# Designing a Minibinder Against a NifU Family Protein

The surface covered by this binder is mostly helical. One stretch, from Glu4 to Lys16 of the target, mixes polar side chains with the nonpolar Ile11, Leu12 and Phe15. Nearby lie Ala64, Ile65 and a segment from Ala113 to Arg123. The target is a bacterial NifU family Fe-S cluster assembly protein of the SUF system.

Target sequence: MSLEELYQDLILDHFKNPRNKGPLKEPTASCSLLNPLCGDEIEVNIKDQDNSLPEIKFSGKGCAISQASASMMTELCAGRSREEVLRLCETFRKLMRGEIEPEEAEELQDVLALEGVRKFAPRVKCAVLAWEALEKCLKGQGEV

Starting binder, 63 residues: RKDLSPEERQRAFERAMREVRAFVEKNVPPEKREEILRVFEDIVEVHPEKVSLNILARFAKSQ

Structure prediction before any mutation:
Amino acid sequence: MSLEELYQDLILDHFKNPRNKGPLKEPTASCSLLNPLCGDEIEVNIKDQDNSLPEIKFSGKGCAISQASASMMTELCAGRSREEVLRLCETFRKLMRGEIEPEEAEELQDVLALEGVRKFAPRVKCAVLAWEALEKCLKGQGEV
Amino acid sequence: RKDLSPEERQRAFERAMREVRAFVEKNVPPEKREEILRVFEDIVEVHPEKVSLNILARFAKSQ
């Protein structure tokens, strides 16, 4: 299986079998963002208690790119500290903006399946939507 | 690995989408075609150089 085939398979799998999609009981923060260009809507809920790792779930609707991105994000961020998650959000943003190359972003693991999005600017918003919502939740800019 | 130019990406995208449309016309019931084409267009935009017909077949069959 080529790298491109692996990436296609990862995106389709996360779209068909999303990880951590659904409601979160008693979230400590919630953020819902809409991409008006394509109608994607992603809600991220977290449970971010003192001295614990954030629990992260998403819901909403959208294209295959936004849904797979949200699913991969929650899977990558599971079991990581708040500071680590925020750093991953920054790394993903830089990758999508073309400020770093995929070889500089290996910490993103399976999320690198989305690297090609950076080459098609209209889809960058689809890919980053969930990550922006998560970042807002963690920085206290979401709803309680 | 080398990045494609914008023109090369466009040609790869068009080539890949011809393969996808041919596959869908032959293998997908008419009522599901629009949904499946939309999904694969998203995928091809991200990775236009190579279309995996095996991956397409598995996804289309699971729908």

All structures here are computed, and every verdict on binding is a prediction from the modeled interface, not a measurement. Each mutant is made from, and compared with, the best design so far, called the parent.

## The N-terminus and helix 2

The R1H mutant keeps about the predicted binding strength of the parent. Binder Arg1 forms a salt bridge with target Glu115, whereas the shorter, mostly neutral histidine finds no steady partner. This terminal ion pair appears to contribute little, and the parent stays.

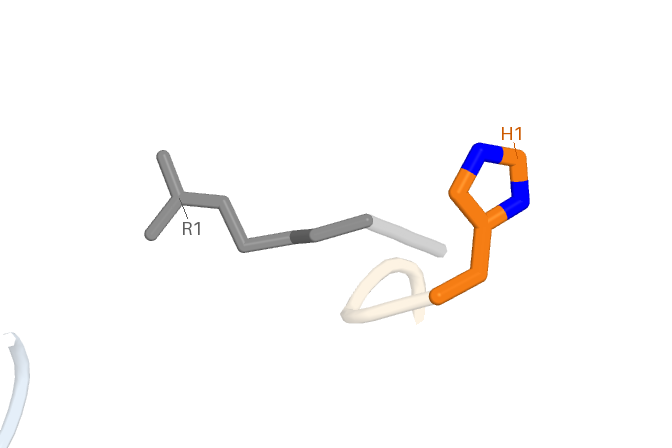
R1H with the old binder laid onto the new pose and no target residue near enough to draw; close-ups show old side chains in gray, new ones in orange and target residues in blue. Throughout, dashed lines are the polar contacts of just the one model drawn; some don't hold up in repeat predictions, and the text doesn't count them.

With V39F, predicted affinity stays about the same. Binder Val39 rests against target Phe15, and phenylalanine also reaches target Ile11, Leu12 and Ala64. Meanwhile, binder Ile43 loses contact with that leucine, so the ring may be redistributing packing more than adding to it. Valine is retained.

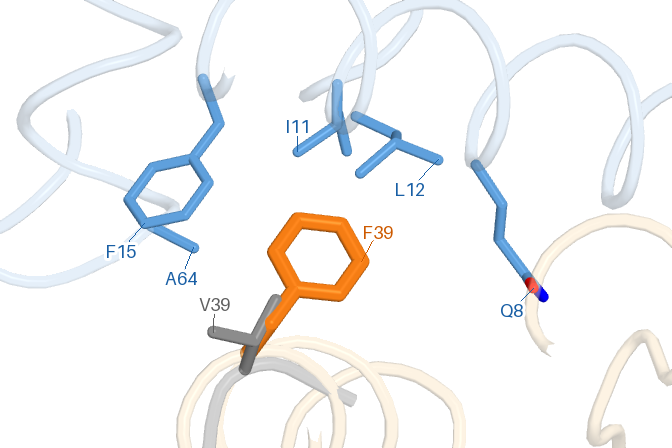
V39F with target Gln8, Ile11, Leu12, Phe15 and Ala64.

The replacement I43M brings a possible loss of affinity in the model. Methionine meets the same target residues as isoleucine, Gln8, Ile11 and Leu12, but binder His47 loses its packing against target Tyr7, and binder Asp3 and Arg9 lose theirs against target Lys119. Compact, branched isoleucine probably fits better than a long, flexible chain, and it stays.

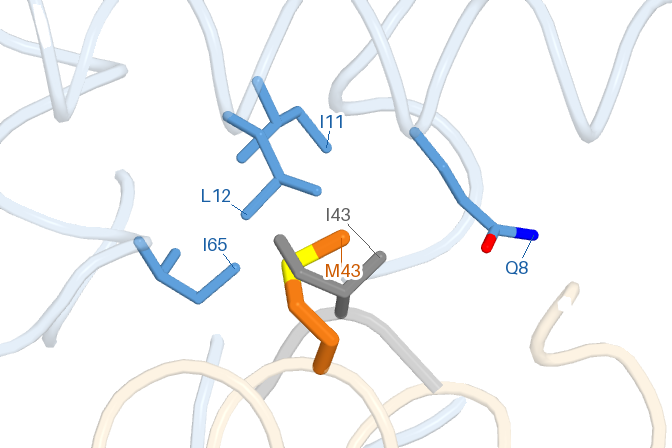
I43M with target Gln8, Ile11, Leu12 and Ile65.

Combining R1K and I43F leaves predicted affinity greatly diminished. The mutant cannot be placed reliably on the target, so its contacts are unknown. Since binder position 1 tolerates histidine while position 43 suffers even with methionine, crowding of the ring against target Gln8, Ile11 and Leu12 is a reasonable suspicion. Neither replacement is tested alone, and both are discarded.

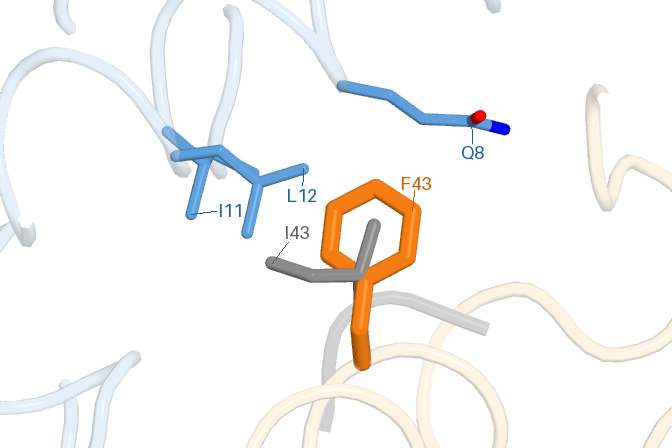
I43F with target Gln8, Ile11 and Leu12.

The double mutant D3S and R9E loses predicted strength against the parent. Binder Asp3 originally forms a salt bridge with target Lys119, and binder Arg9 lies against the same lysine. Serine makes no steady contact, while the new glutamate takes over the salt bridge. Moving the ion pair does not seem to compensate for what is lost, though the two effects cannot be separated. The parent stands.

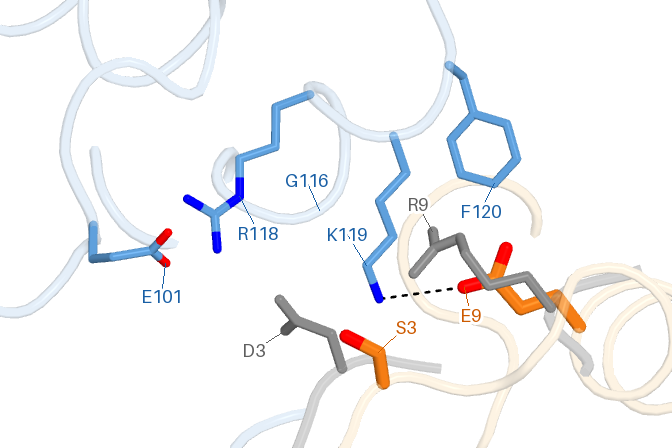
D3S and R9E with target Glu101, Gly116, Arg118, Lys119 and Phe120.

Predicted affinity is essentially unchanged by V39L. Leucine preserves valine's contact with target Phe15 and adds target Leu12, while binder Val46 picks up target Ile11. As with phenylalanine, a larger hydrocarbon side chain is accommodated without apparent reward, so valine remains.

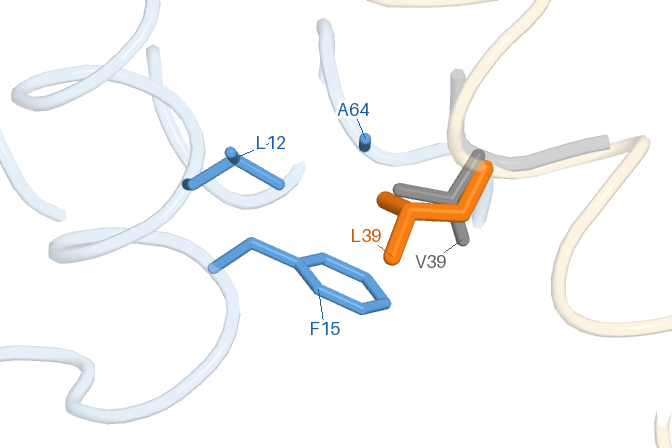
V39L with target Leu12, Phe15 and Ala64.

## Helix 3 and its approach from helix 2

For K50N, the model signals a possible gain in affinity. Binder Lys50 makes a backbone hydrogen bond with target Gln8, whereas asparagine only grazes target Glu4, Glu5 and Gln8. These contacts do not explain the gain, although a short polar residue may suit the shape of this loop. The mutant becomes the parent.

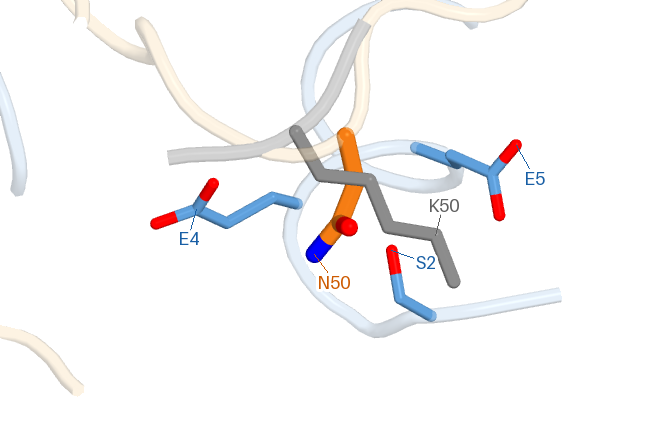
K50N with target Ser2, Glu4 and Glu5.

With D42T and V51G together, predicted affinity falls far below the parent's. No dependable bound structure emerges. Binder Asp42 normally hydrogen-bonds to the backbone of target Ala64 and pairs with target Arg123, a salt bridge that neutral threonine cannot make. Binder Val51 only brushes target Gln8, but glycine could loosen its loop. Either change might be responsible, and neither is kept.

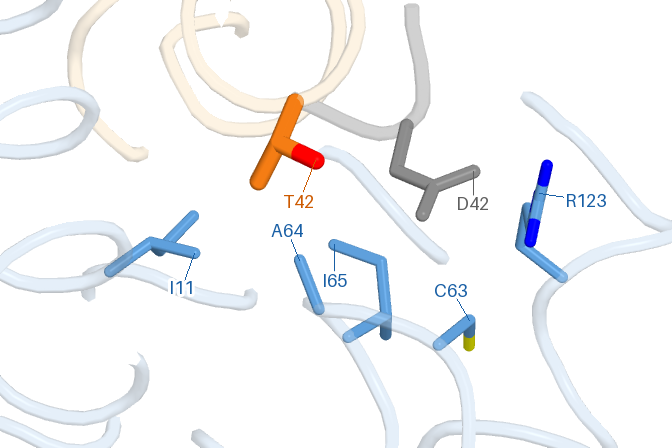
D42T laid onto the parent's pose, with target Ile11, Cys63, Ala64, Ile65 and Arg123.

The F59Y mutant is expected to bind about as strongly as the parent. Binder Phe59 lies against target Leu12 and Lys16; tyrosine keeps only the leucine contact. Elsewhere, binder Arg9 gains a hydrogen bond to the backbone of target Gly116. The added hydroxyl offers no evident advantage, and phenylalanine stays.

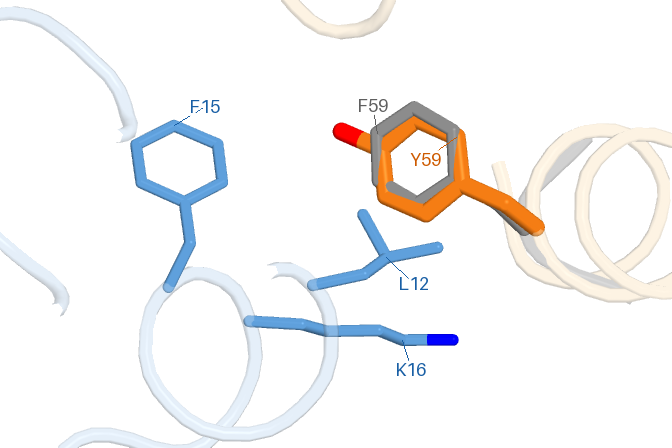
F59Y with target Leu12, Phe15 and Lys16.

Predicted affinity goes up with L56M. Neither leucine nor methionine touches the target steadily from this position in helix 3. Binder Arg9 again gains the hydrogen bond to target Gly116, but that bond accompanies no improvement in F59Y. The contacts leave the gain unexplained, and an indirect effect through the binder's own packing is only a possibility. Met56 is carried forward.

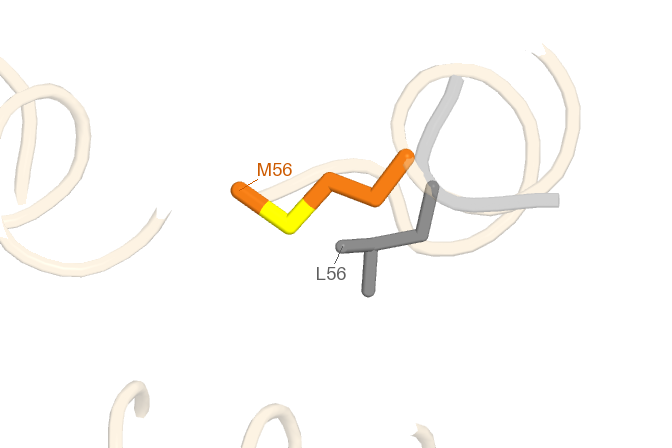
L56M, with no target residue close enough to be drawn.

The pair H47F and N54E points to a large gain in predicted affinity. Binder His47 touches target Tyr7 and hydrogen-bonds to the backbone of target Ala113. Phenylalanine gives up that bond but nestles among target Glu4, Tyr7, Gln8 and Ile11. Binder Asn54 has no steady contact, and glutamate there sits near the like charge of target Glu5.

Burial of the nonpolar ring is the more plausible source of the gain, although this mutant cannot apportion the credit. Binder Asn50 and Ile55 also acquire packing against target Glu4 and Gln8, respectively. Both replacements enter the new parent.

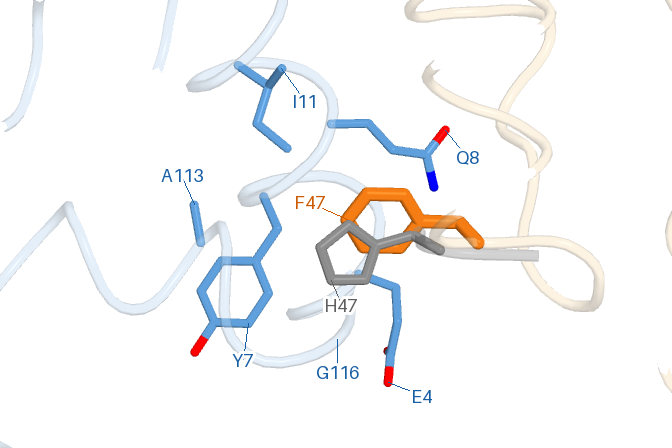
H47F with target Glu4, Tyr7, Gln8, Ile11, Ala113 and Gly116.

Introducing N50I with V51A greatly diminishes predicted affinity. In this parent, binder Asn50 contacts target Glu4 and makes a backbone hydrogen bond with target Gln8. Isoleucine touches both but loses the bond, while alanine, like the valine before it, scarcely reaches that glutamine. Binder Ser52 also loses its backbone bond to target Gln8, and binder Phe47 its contact with target Glu4. The losses suggest a shifted loop, which either replacement could cause. The parent is retained.

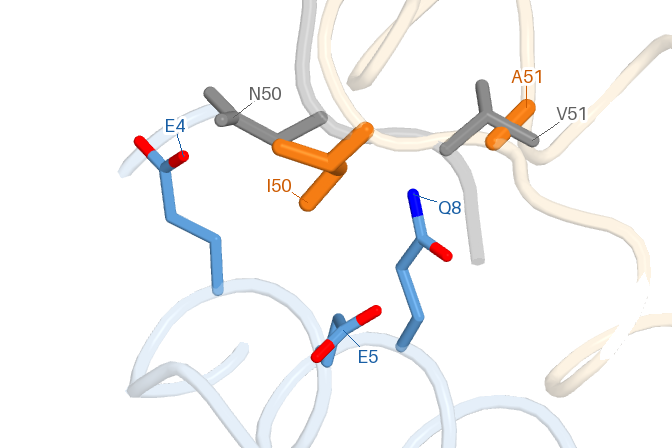
N50I and V51A with target Glu4, Glu5 and Gln8.

## The patch around target Phe15 and Lys16

The V39Y mutant loses a great deal of predicted strength. Tyrosine touches target Phe15 just as valine does, so the contacts alone give no reason. Because phenylalanine and leucine are tolerated at this binder position, size is an unlikely explanation, and the hydroxyl may be poorly satisfied in nonpolar surroundings. Those mutants come from an earlier parent, however, which makes the comparison imperfect. Valine stays.

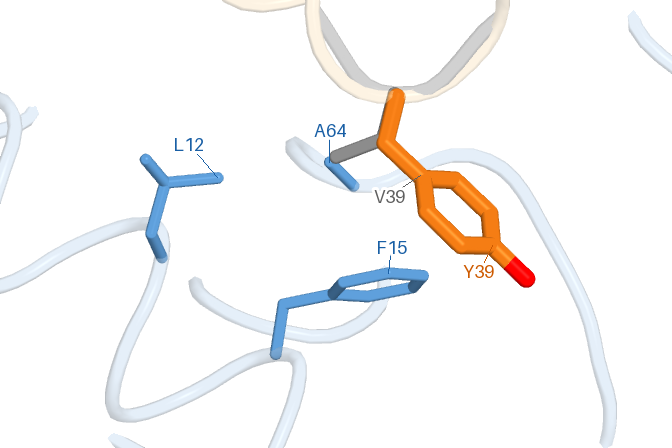
V39Y with target Leu12, Phe15 and Ala64.

With S62H, predicted affinity holds roughly level. Binder Ser62 rests against target Lys16 and makes both side-chain and backbone hydrogen bonds with it. Histidine retains only the backbone bond, suggesting that the hydroxyl matters little so near the binder's end. The parent is unchanged.

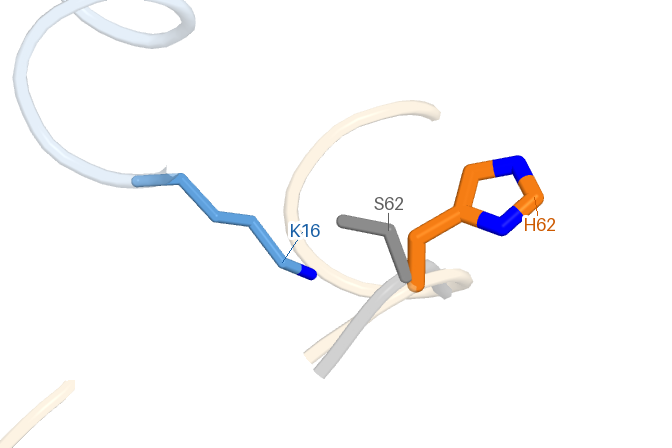
S62H with target Lys16.

## The loop facing target Glu4 to Ile11

For F47T, the model indicates a large loss of affinity. It also fails to settle on a trustworthy binding position. Threonine is small and partly polar, and probably cannot cover the surface that binder Phe47 occupies across target Glu4, Tyr7, Gln8 and Ile11. This single replacement supports a substantial role for the ring, which is kept.

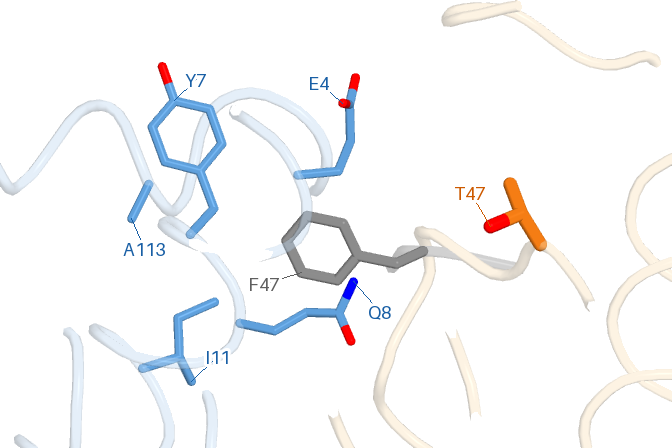
F47T laid onto the parent's pose, with target Glu4, Tyr7, Gln8, Ile11 and Ala113.

Predicted affinity is retained with N50S. Like asparagine, serine touches target Glu4 and preserves the backbone hydrogen bond with target Gln8. It adds a hydrogen bond to the glutamate, while binder Ser62 loses its backbone bond to target Lys16. Either small polar residue seems to suit the loop, and asparagine remains.

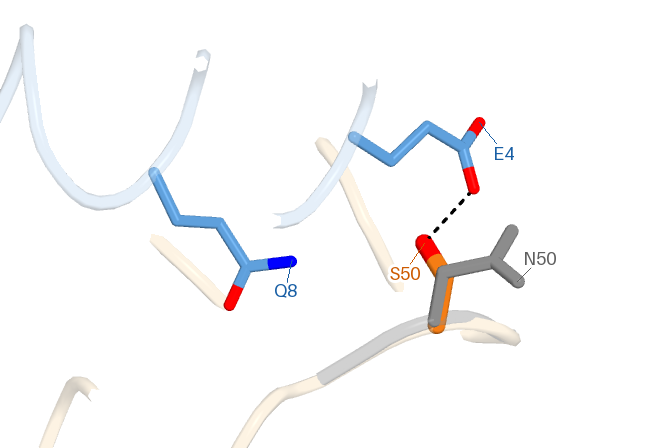
N50S with target Glu4 and Gln8.

The F47A mutant is predicted to bind far more weakly than the parent. Alanine makes no steady contact where phenylalanine spans target Glu4, Tyr7, Gln8 and Ile11. Binder Val46 also leaves target Gly116, and binder Asn50 loses its backbone bond to target Gln8. New contacts from binder Val46 and Met56 do not appear to compensate. Together with F47T, this implies that the site needs bulk as well as nonpolar character, and Phe47 stays.

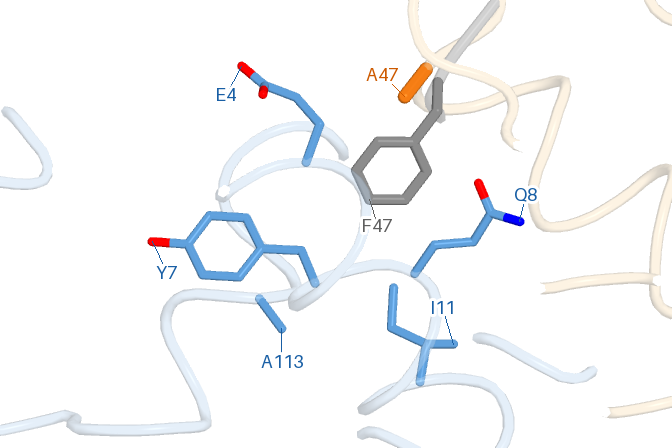
F47A with target Glu4, Tyr7, Gln8, Ile11 and Ala113.

## The basic edge at target Lys119 and Arg123

Predicted affinity stays about the same with D3M. Methionine abandons the salt bridge between binder Asp3 and target Lys119 and finds no steady contact of its own. The ion pair thus looks dispensable, which hints, without proof, that R9E causes the earlier loss seen with D3S and R9E. Aspartate is retained.

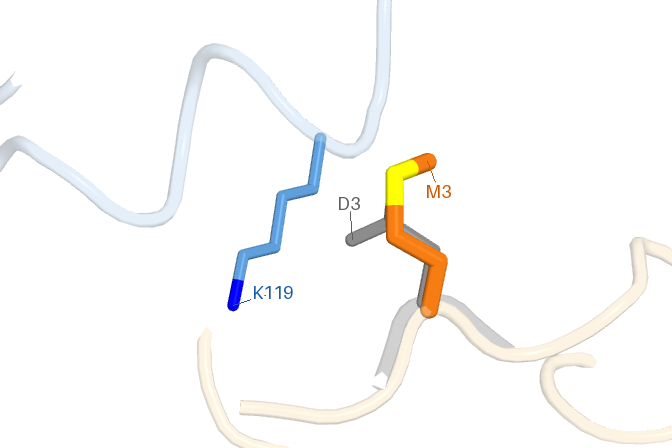
D3M with target Lys119.

The replacement E45A registers as probably neutral for modeled affinity. Binder Glu45 lies against target Phe120 and forms a salt bridge with target Arg123. Alanine touches both residues without the charge. Binder Asp42 still pairs with the arginine, which may make the glutamate redundant. The parent stands.

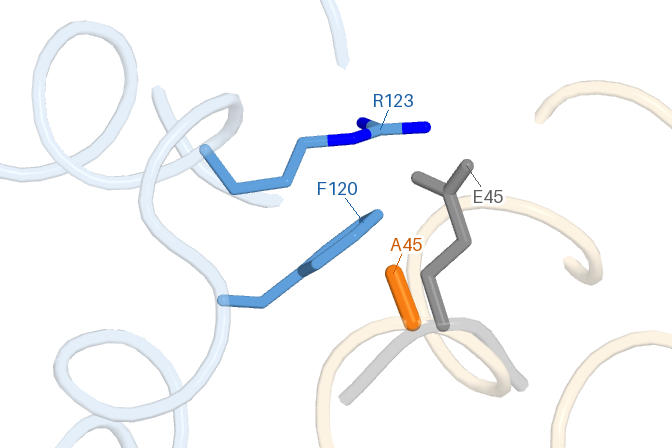
E45A with target Phe120 and Arg123.

## The interface as a whole

The best design carries H47F, K50N, N54E and L56M. It is predicted to bind far better than the starting binder, and its interface is modeled with confidence.

Final binder: RKDLSPEERQRAFERAMREVRAFVEKNVPPEKREEILRVFEDIVEVFPENVSLEIMARFAKSQ

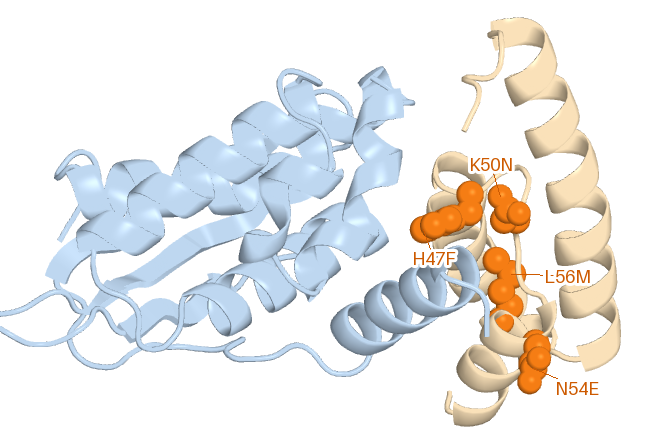
The final complex, with the target in pale blue, the binder in pale orange and the side chains that differ from the start as orange spheres.

The predictions favor close nonpolar packing along the target's first helix. Binder position 47 has the clearest preference: phenylalanine against target Glu4, Tyr7, Gln8 and Ile11, with small side chains to be avoided. Binder position 43 favors isoleucine over methionine beside target Ile11 and Leu12. Position 39, facing target Phe15, accepts valine, leucine or phenylalanine, but tyrosine is strongly disfavored. Position 59, against target Leu12, takes either phenylalanine or tyrosine.

In the binder's loop, the models favor a small polar residue, asparagine or serine, at position 50, along with backbone hydrogen bonds to target Gln8. Keeping binder Val51 and Asp42, the partner of target Ala64 and Arg123, is prudent, although both are changed only in double mutants. Binder Met56 is favored for reasons the contacts do not reveal, while Glu54 has no demonstrated benefit of its own.

The salt bridges from binder positions 1, 3 and 45 can each be removed at little predicted cost. In these models, the target rewards well-fitted nonpolar side chains and an undisturbed loop more than ion pairs around the rim.